Design review of a minibinder against an Aureimonas protein

The target is a putative restriction endonuclease domain-containing protein from Aureimonas.

Target sequence: MNVQSRGIDEAQKMSIEGFFRWADGLDARYELVDGVPRLQPWVRRSHSLIAGNIAFALQTQLDRSRYAVHQGDFAISTGPNSIRYADVLVEPRGASLDERTADAAILLVEILSPSTMHVDFGPKAQEYLALPGLDTYLIVDADRRRVWKWSRDAEGDWPDDPLCMEDDNSEVILNAVGARLSFQDIYRDVR

Starting binder: MERYPRWWRNLTITLAKFFLEYYEEHRDNEELREFVEYILEILEEEYAEDHPELVEKYRRVLAER

Folding the sequences together gives this model.
């Protein structure tokens, strides 16, 4: 019997504060989805290398007095009882270094492949695009050279559909933070 | 009930297309098949009017035709 799974059902949802108390000391990391903990799967080497490549490229280009870059180990609050761990998160700098979650993000990146399958099929992306401060969301394919980008337009609205980039010479333009990610940077030593 | 903006539903559709495409290349992956079957349930319940061609493609691929 998995005590943690059976002890946390629909009737016993957690606050974010309660979640962190519960999660401290565990061997694994969880997200919190409407008060219910969800186990984070292990990632493969390709996923880890792509995340690191993106984070490195951002760290070298961003104004670090204004922006902080996190790689997979720092959460963002997406609702009153929900937290998520994006594979790369860019937030405005200025919050206390002792906080456990970001309150806002400008850029969020998820690296997807079926080999690391995350069962949160659509709701995670919807939670992200509902964040008022978010400018850009990237989905990065770990198995092919392909990136989907949602970016707010000049009026602050999301487009109906993402921009899909598949050309090896493509650059992911990140005007909100003054950065560009080439496919050579993203996929270095992976594809 | 509030109406959702088009991007809200299109996120699900984009991901649904991605996972079906990958399943077609990796049909021996049982976990991926189960996930794609779960996606079909969602598509049939909530997206069949808006995206009948995608639902039909899911059905066809899962039937291995």
């Amino acid at each position: 019997m998995n005590v943690q799974s059976r002890g946390i059902d629909e009737a016993q949802k957690m606050s974010i504060e309660g979640f962190f108390r519960w999660a401290d000391g565990l061997d694994a990391r969880y997200e919190l989805v409407d008060g219910v903990p969800r186990l984070q799967p292990w990632v493969r080497r390709s996923h880890s290398l792509i995340a690191g490549n993106i984070a490195f490229a951002l760290q070298t280009q961003l104004d670090r007095s204004r922006y902080a870059v996190h790689q997979g180990d720092f959460a963002i609050s997406t609702g009153p009882n929900s937290i998520r761990y994006a594979d790369v998160l860019v937030e405005p700098r200025g919050a206390s270094l002792d906080e456990r979650t970001a309150d806002a993000a400008i850029l969020l990146v998820e690296i997807l492949s079926p080999s690391t399958m995350h069962v949160d099929f659509g709701p995670k992306a919807q939670e992200y695009l509902a964040l008022p401060g978010l400018d850009t969301y990237l989905i990065v394919d770990a198995d092919r050279r392909r990136v989907w980008k949602w970016s707010r337009d000049a009026e602050g609205d999301w487009p109906d559909d993402p921009l899909c980039m598949e050309d090896d010479n493509s650059e992911v333009i990140l005007n909100a933070v003054g950065a560009r990610l080439s496919f050579q940077d993203i996929y270095r030593d992976v594809r | 009930m509030e109406r959702y903006p088009r991007w809200w539903r299109n996120l699900t559709i984009t991901l649904a297309k991605f996972f079906l495409e990958y399943y077609e290349e990796h049909r021996d992956n049982e976990e991926l098949r189960e996930f794609v079957e779960y996606i079909l349930e969602i598509l049939e319940e909530e997206y069949a009017e808006d995206h009948p061609e995608l639902v039909e493609k899911y059905r066809r691929v899962l039937a291995e035709r």

Every structure and binding effect here is a computed prediction, plausible but unmeasured.

1. Engineered into the starting binder, W8L, L15W, A16Q and L32R are predicted to loosen binding greatly. In the starting design, Trp8 rests on the target's Gln126, Leu15 on Phe121 and Ile139, and Leu32 on Met117, while Ala16 grazes Phe121. The variant has no reliable placement, so its contacts are unknown. Crowding near Phe121 and a charge beside the nonpolar Met117 are both possible causes. The starting design remains the incumbent.

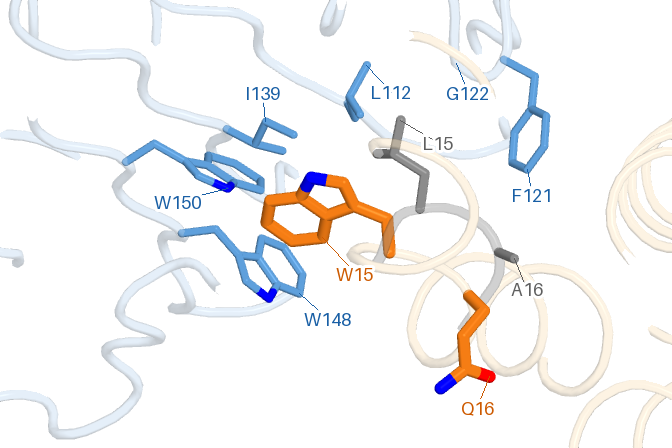
L15W and A16Q on the earlier pose near target Phe121 and Ile139, with old side chains gray, new ones orange and target residues blue. The close-ups each come from a single predicted structure, whose polar contacts are dashed; the text counts only contacts that most of the models share.

2. After T12I and A16L, the binder is expected to show a large loss in affinity relative to the incumbent. Its Thr12 lies against the target's Phe121 and hydrogen-bonds to Gln126, a bond isoleucine cannot make. Leucine also adds bulk where Ala16 just reaches Phe121. With no trustworthy pose, neither explanation can be checked, and both changes are dropped.

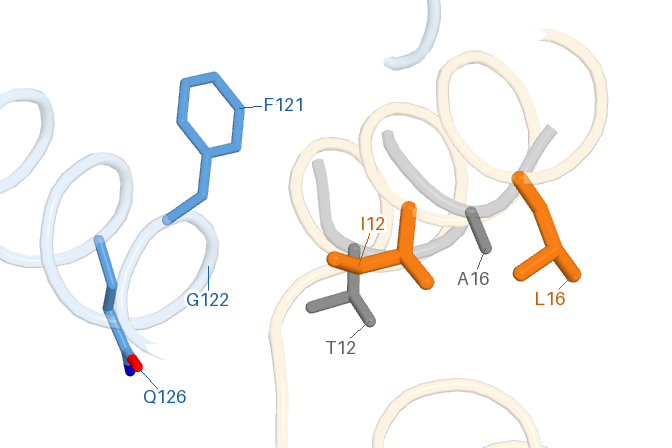
T12I and A16L near target Phe121, Gly122 and Gln126.

3. For W7A, L11A, T14V and F18Y against the incumbent, the predicted advantage in binding goes to the variant. The binder's Ala7 only brushes the patch that Trp7 covered (Leu129, Trp158, Asp160), and Ala11 keeps Trp150 while giving up Ala125, Gln126 and Leu129. Val14 sits on the target's Ile139 and Trp148, nonpolar surroundings that should suit it better than threonine. Tyr18 retains the ring's contact with Leu112 and Asp141 and adds a hydrogen bond to Asp143. Elsewhere, the binder's Tyr4 gains Asp157 and Trp158, while Trp8 and Thr12 lose their hydrogen bonds to Gln126. Smaller side chains may let the helix seat differently, though no change can be credited alone. This variant becomes the incumbent.

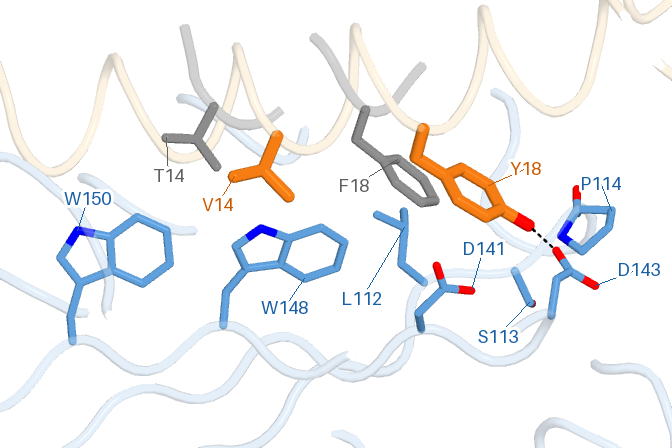
F18Y and T14V among target Leu112, Asp141, Asp143, Trp148 and Trp150.

4. Were the binder to take on A7Y and F19V, the predicted result would be a loss of binding. Tyr7 restores packing on the target's Leu129, Trp158 and Asp160, but the binder's Tyr4 leaves Asp157 and Trp158, perhaps displaced by the new ring. Val19 keeps Met117 and loses the contact Phe19 had with Thr116. The incumbent stands.

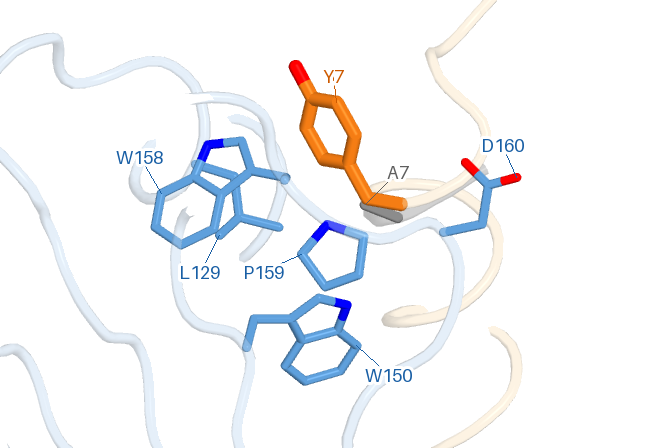
A7Y beside target Leu129, Trp158 and Asp160.

5. Built into the incumbent, E2L and Y18E loosen predicted binding sharply. The binder's Glu2 hardly reaches the target's Gln126, whereas Tyr18 lies against Leu112, Ser113, Asp141 and Asp143. Glutamate there would remove the ring and bring a negative charge toward the aspartates. That makes Y18E the likelier cause, although no dependable pose confirms it. Neither change is kept.

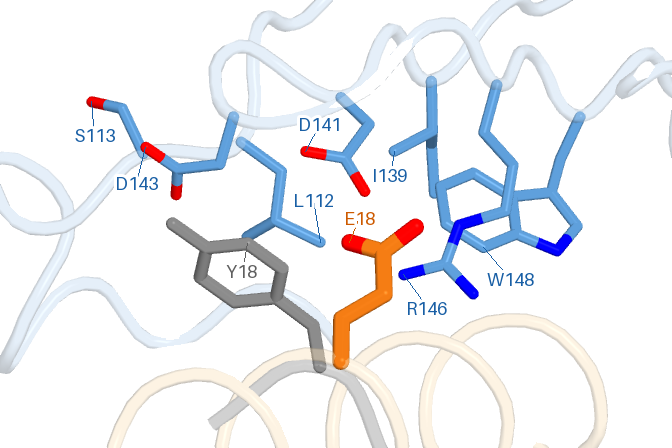
Y18E on the earlier pose, near target Leu112, Asp141 and Asp143.

6. After E21K and E31Q, the binder is expected to show about the same affinity as the incumbent. Its Glu21 forms salt bridges with the target's Arg144 and Arg146, while Lys21 finds no lasting partner. Gln31 only skims Met117 and His118, where Glu31 packed on Met117. The salt bridges appear dispensable, possibly because water competes for the charges. The incumbent is retained.

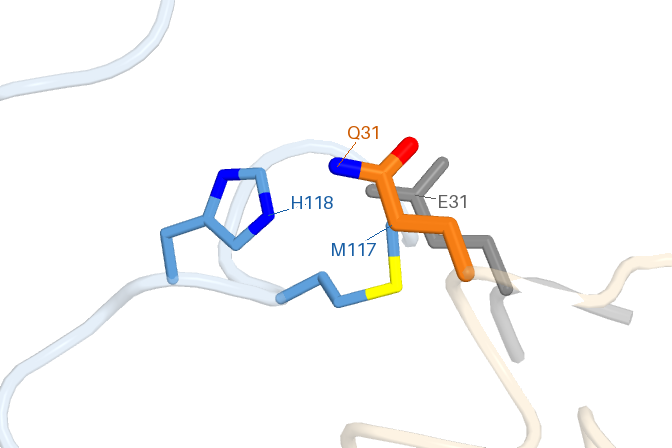
E31Q beside target Met117 and His118.

7. Comparing A7G, L15A, F19Y and E25R with the incumbent gives the incumbent a large predicted advantage. The variant cannot be placed with confidence. Glycine tends to destabilize a helix, and Ala15 may be too short to replace the packing of Leu15 on the target's Leu112 and Phe121. Arg25 would face the target's Arg144, formerly a salt-bridge partner. What tyrosine does in place of Phe19, beside Thr116 and Met117, cannot be read here. Nothing carries forward.

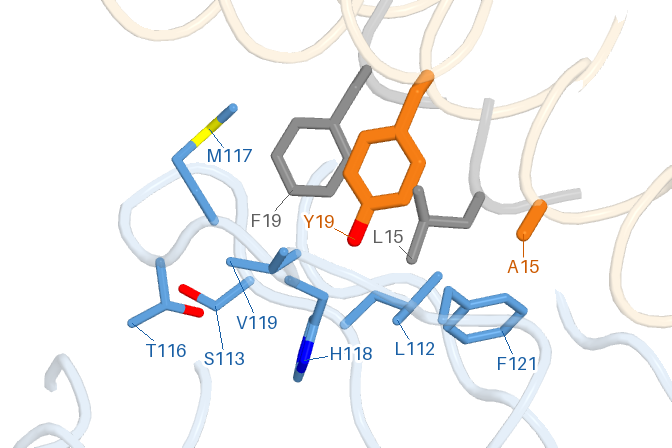
F19Y and L15A near target Leu112, Thr116, Met117 and Phe121.

8. Were the binder to adopt R6K, N10L, E21F and F35L, the computed result would be a severe loss of binding, again without a credible pose. In the incumbent, Arg6 leans on the target's Asp160, Glu21 pairs with Arg144 and Arg146, and Phe35 covers Met117 and His118. The binder's Asn10 hydrogen-bonds to Asp161 and the backbone of Asp160. Leucine cannot serve that acidic loop in the same way, which makes N10L a reasonable suspect. The set is discarded.

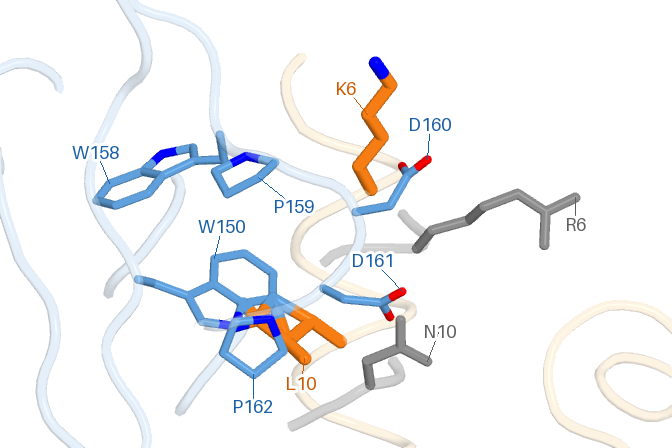
N10L and R6K near target Asp160 and Asp161.

9. Introduced together, A11Y and F35I are predicted to loosen binding. The binder's Tyr11 reaches beyond Trp150 to Ala125, Tyr137 and Ile139, and hydrogen-bonds to Tyr137. However, its Val14 loses Ile139, Tyr18 packs less on Asp143, and Tyr4 loses its bond to Asp157. Ile35 keeps His118 but gives up Met117. The larger residue at 11 may gain contacts at its neighbours' expense. The incumbent stays.

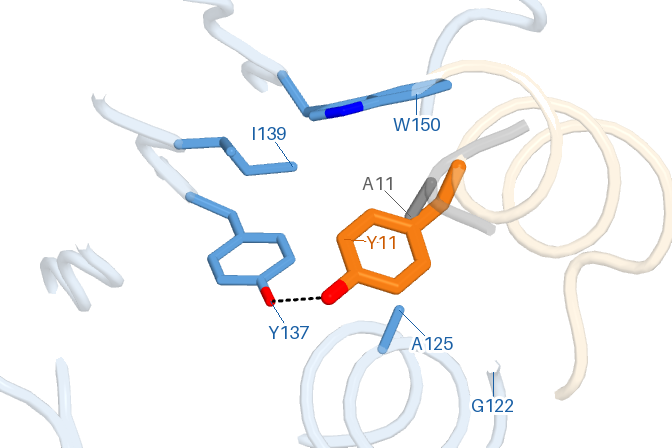
A11Y among target Ala125, Tyr137, Ile139 and Trp150.

10. After A7M, V14A, L15F and E25K, the modelled affinity falls far below the incumbent's. Met7 gains packing on the target's Leu129 and Trp150, but Ala14 no longer reaches Ile139, and Phe15 trades Leu112 for Met117 while keeping Phe121. Lys25 forfeits the salt bridge to Arg144. Poorer coverage of the target's nonpolar strands may contribute, and all four changes are dropped.

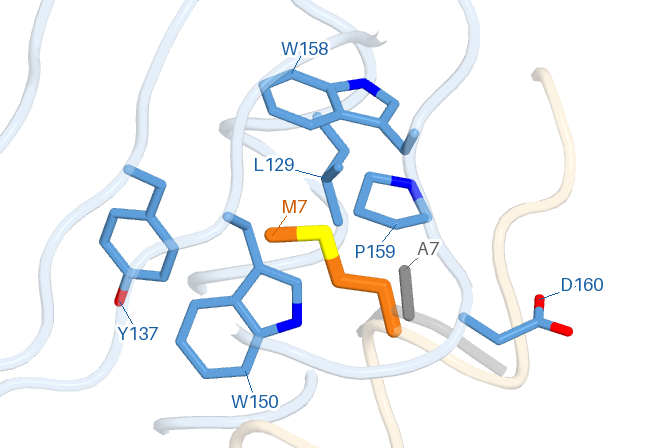
A7M beside target Leu129 and Trp150.

11. A7V and Y22M against the incumbent leave the predicted advantage with the incumbent. Val7 packs on the target's Trp158, which alanine only brushed. Met22 keeps Pro114 but loses the tyrosine's contact with Asp143 and hydrogen bond to Arg44. The binder's Val14 also comes off Ile139. A nonpolar residue at 22 seems poorly matched to these charged neighbours, though Val7 may share the blame. Neither is kept.

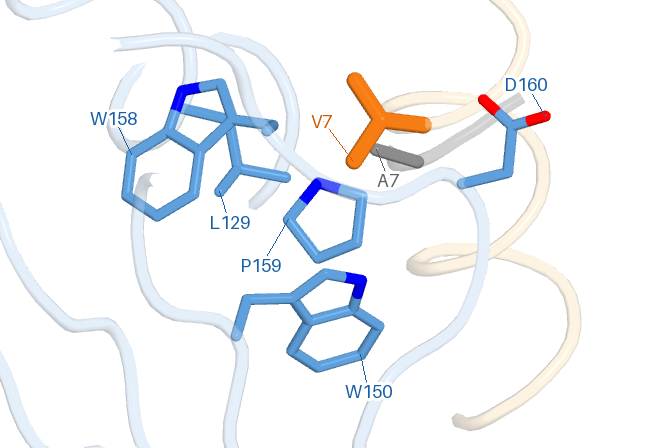
A7V near target Leu129, Trp150 and Trp158.

12. Were R6L, Y22L, E31L and L32E introduced, the expected result would be weaker binding. The binder's Leu6 scarcely meets Asp160, on which arginine packed. Leu22 lies on the target's Pro114 and Met117 but, like methionine, abandons Arg44 and Asp143. Leu31 loses Met117, while Glu32 keeps it at the possible cost of a charge against a nonpolar side chain. The incumbent is unchanged.

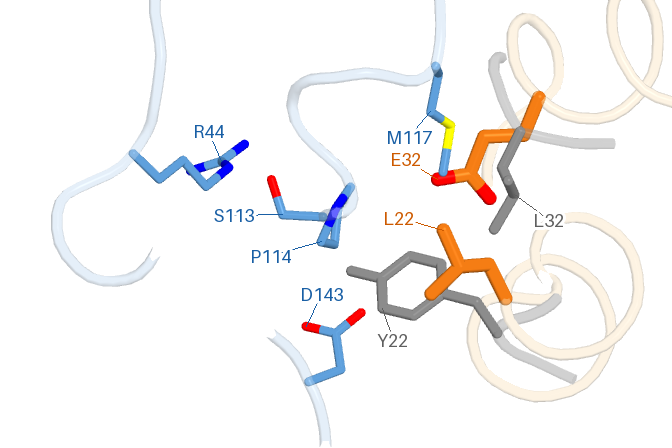
Y22L and L32E near target Arg44, Pro114, Met117 and Asp143.

13. Engineered into the incumbent, A11V, V14S, Y18S and F35M are predicted to loosen binding greatly. The binder adopts a different pose. Its Val11 loses Trp150, Ser14 leaves Ile139 and Trp148, and Ser18 touches Trp148 in place of the patch around Leu112 and Asp143. Met35 still meets Met117 and His118. The serines probably remove too much of the surface that positions the first helix. The variant is set aside.

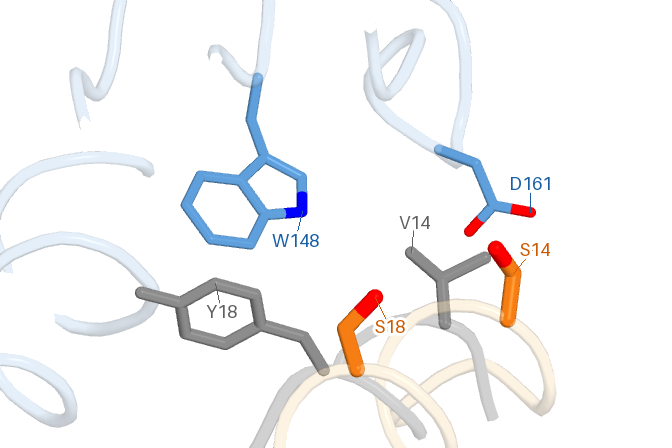
Y18S and V14S near target Trp148 and Asp161, with the old binder laid onto the new pose.

14. After A7R and F19V, the binder shows a large predicted loss in affinity. The pose shifts, Arg7 finds no stable contact, and the binder's Tyr4 leaves the target's Asp157 and Trp158. Val19 again keeps Met117 without Thr116. Variant 4 shares F19V and loses less, suggesting that arginine suits the largely nonpolar site at 7 even less than tyrosine does. The incumbent holds.

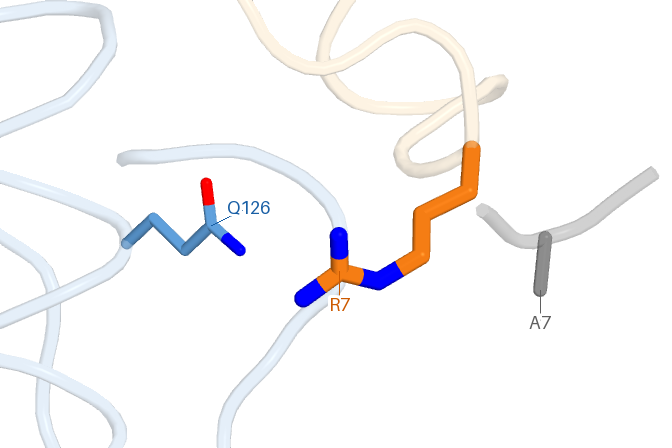
A7R near target Gln126, with the old binder laid onto the new pose.

15. For R3K, L15T, F19Y and Y22K against the incumbent, the computed advantage goes to the variant. Tyr19 keeps the target's Met117 and adds hydrogen bonds to the Thr116 side chain and the backbone of Thr116 and Met117. Lys22 replaces the tyrosine's contacts with a salt bridge to Asp143, the charged partner that methionine and leucine lost. Thr15 keeps Phe121 but not Leu112, and Lys3 has no firm contact where arginine grazed Asp157. The new polar pairings plausibly drive the gain, although F19Y also appears in variant 7, so context matters. This becomes the incumbent.

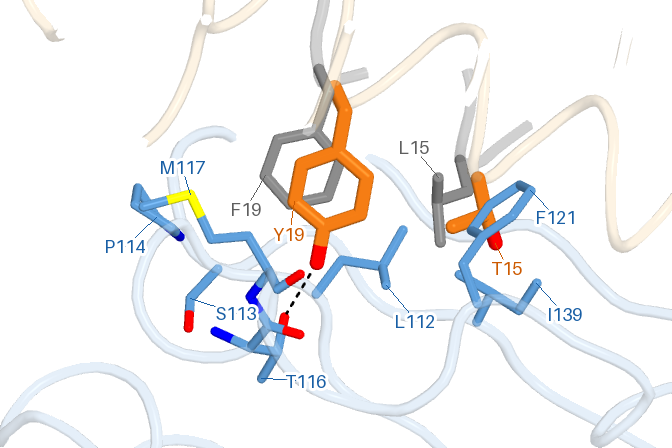
F19Y and L15T near target Leu112, Thr116, Met117 and Phe121.

16. Were the binder to take on Y4Q, W8Y, A11L and Y38F, the predicted result would be a major loss of binding. Its Gln4 loses Asp157, Tyr8 loses Leu129, and Phe38 moves from Phe121 to the target's Met1. Leu11 reaches Ala125, Tyr137 and Ile139, and, as with Tyr11, the binder's Val14 comes off Ile139. Tyr18 and Tyr19 also lose hydrogen bonds to the Asp143 and Thr116 side chains. Bulk at 11 may again unseat the helix. None is kept.

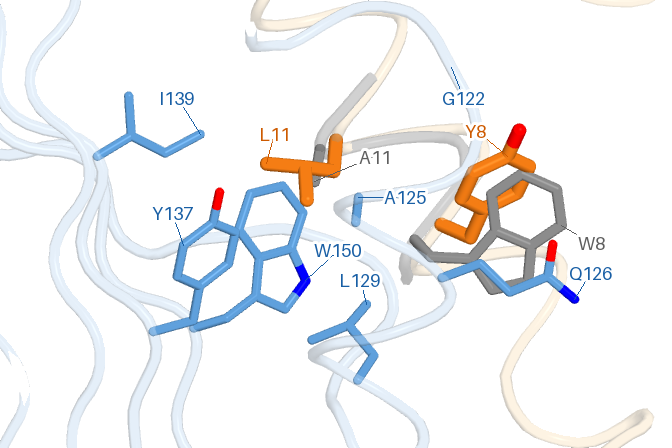
A11L and W8Y among target Ala125, Gln126, Leu129 and Ile139.

17. Engineered into the incumbent, E2S and P5E are predicted to tighten binding. Neither new residue holds a contact with the target, and the old ones offered only Glu2's light touch on Gln126. Nearby, the binder's Lys3 gains a salt bridge to Asp157, and Tyr4 leaves Asp157 and Trp158 to hydrogen-bond with the backbone of Gln126. The effect looks indirect, perhaps because replacing proline reshapes the start of the helix. Both changes are kept.

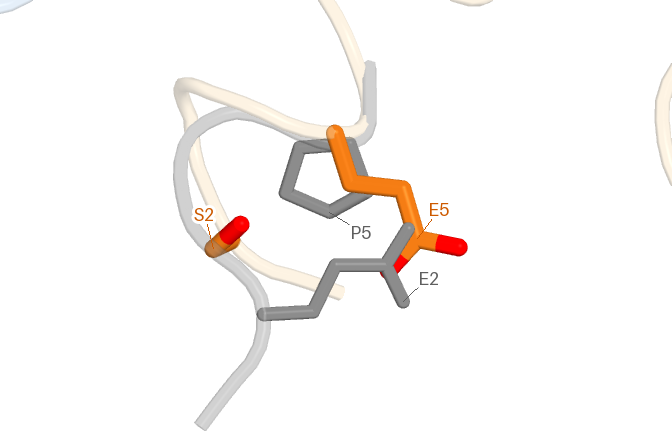
E2S and P5E, with the old binder laid onto the new pose and no target residue close enough to draw.

The best design combines variants 3, 15 and 17. Its modelled interface is confident, and its predicted binding is far better than the starting binder's.

Final binder: MSKYERAWRNATIVTAKYYLEKYEEHRDNEELREFVEYILEILEEEYAEDHPELVEKYRRVLAER

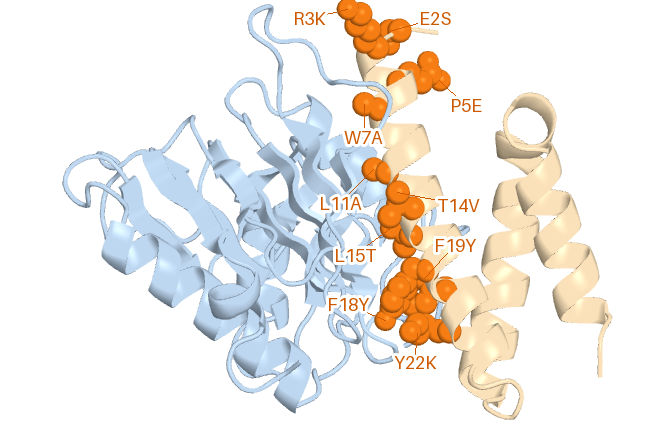
The final complex, with the target pale blue, the binder pale orange and side chains that differ from the start as orange spheres.

The predictions favor a first helix that lays compact side chains on the target's nonpolar surface: alanine at 7 and 11 against Trp158 and Trp150, valine at 14 against Ile139, Trp148 and Trp150, and threonine at 12 and 15 against Phe121. The binder's Trp8 covers Ala125, Gln126 and Leu129, while Leu32, Phe35, Ile39 and Ile42 on the second helix cover Met117 and Phe121.

Around that core, they favor matched polar partners. Binder tyrosines at 18 and 19 combine packing with hydrogen bonds to Asp143 and Thr116. Lys3, Arg6 and Lys22 pair with the target's Asp157, Asp160 and Asp143, and Asn10 bonds to the Asp160–Asp161 loop. The salt bridges of the binder's Glu21 appear optional.

The predictions disfavor variants with added bulk at binder positions 7, 11 or 16, aromatics or alanine at 15, smaller residues at 14, a lost ring at 18 or 19, or an aliphatic residue at 22. Every variant combines changes, so these preferences are inferences, but extra contacts at one position repeatedly fail to yield better predicted binding.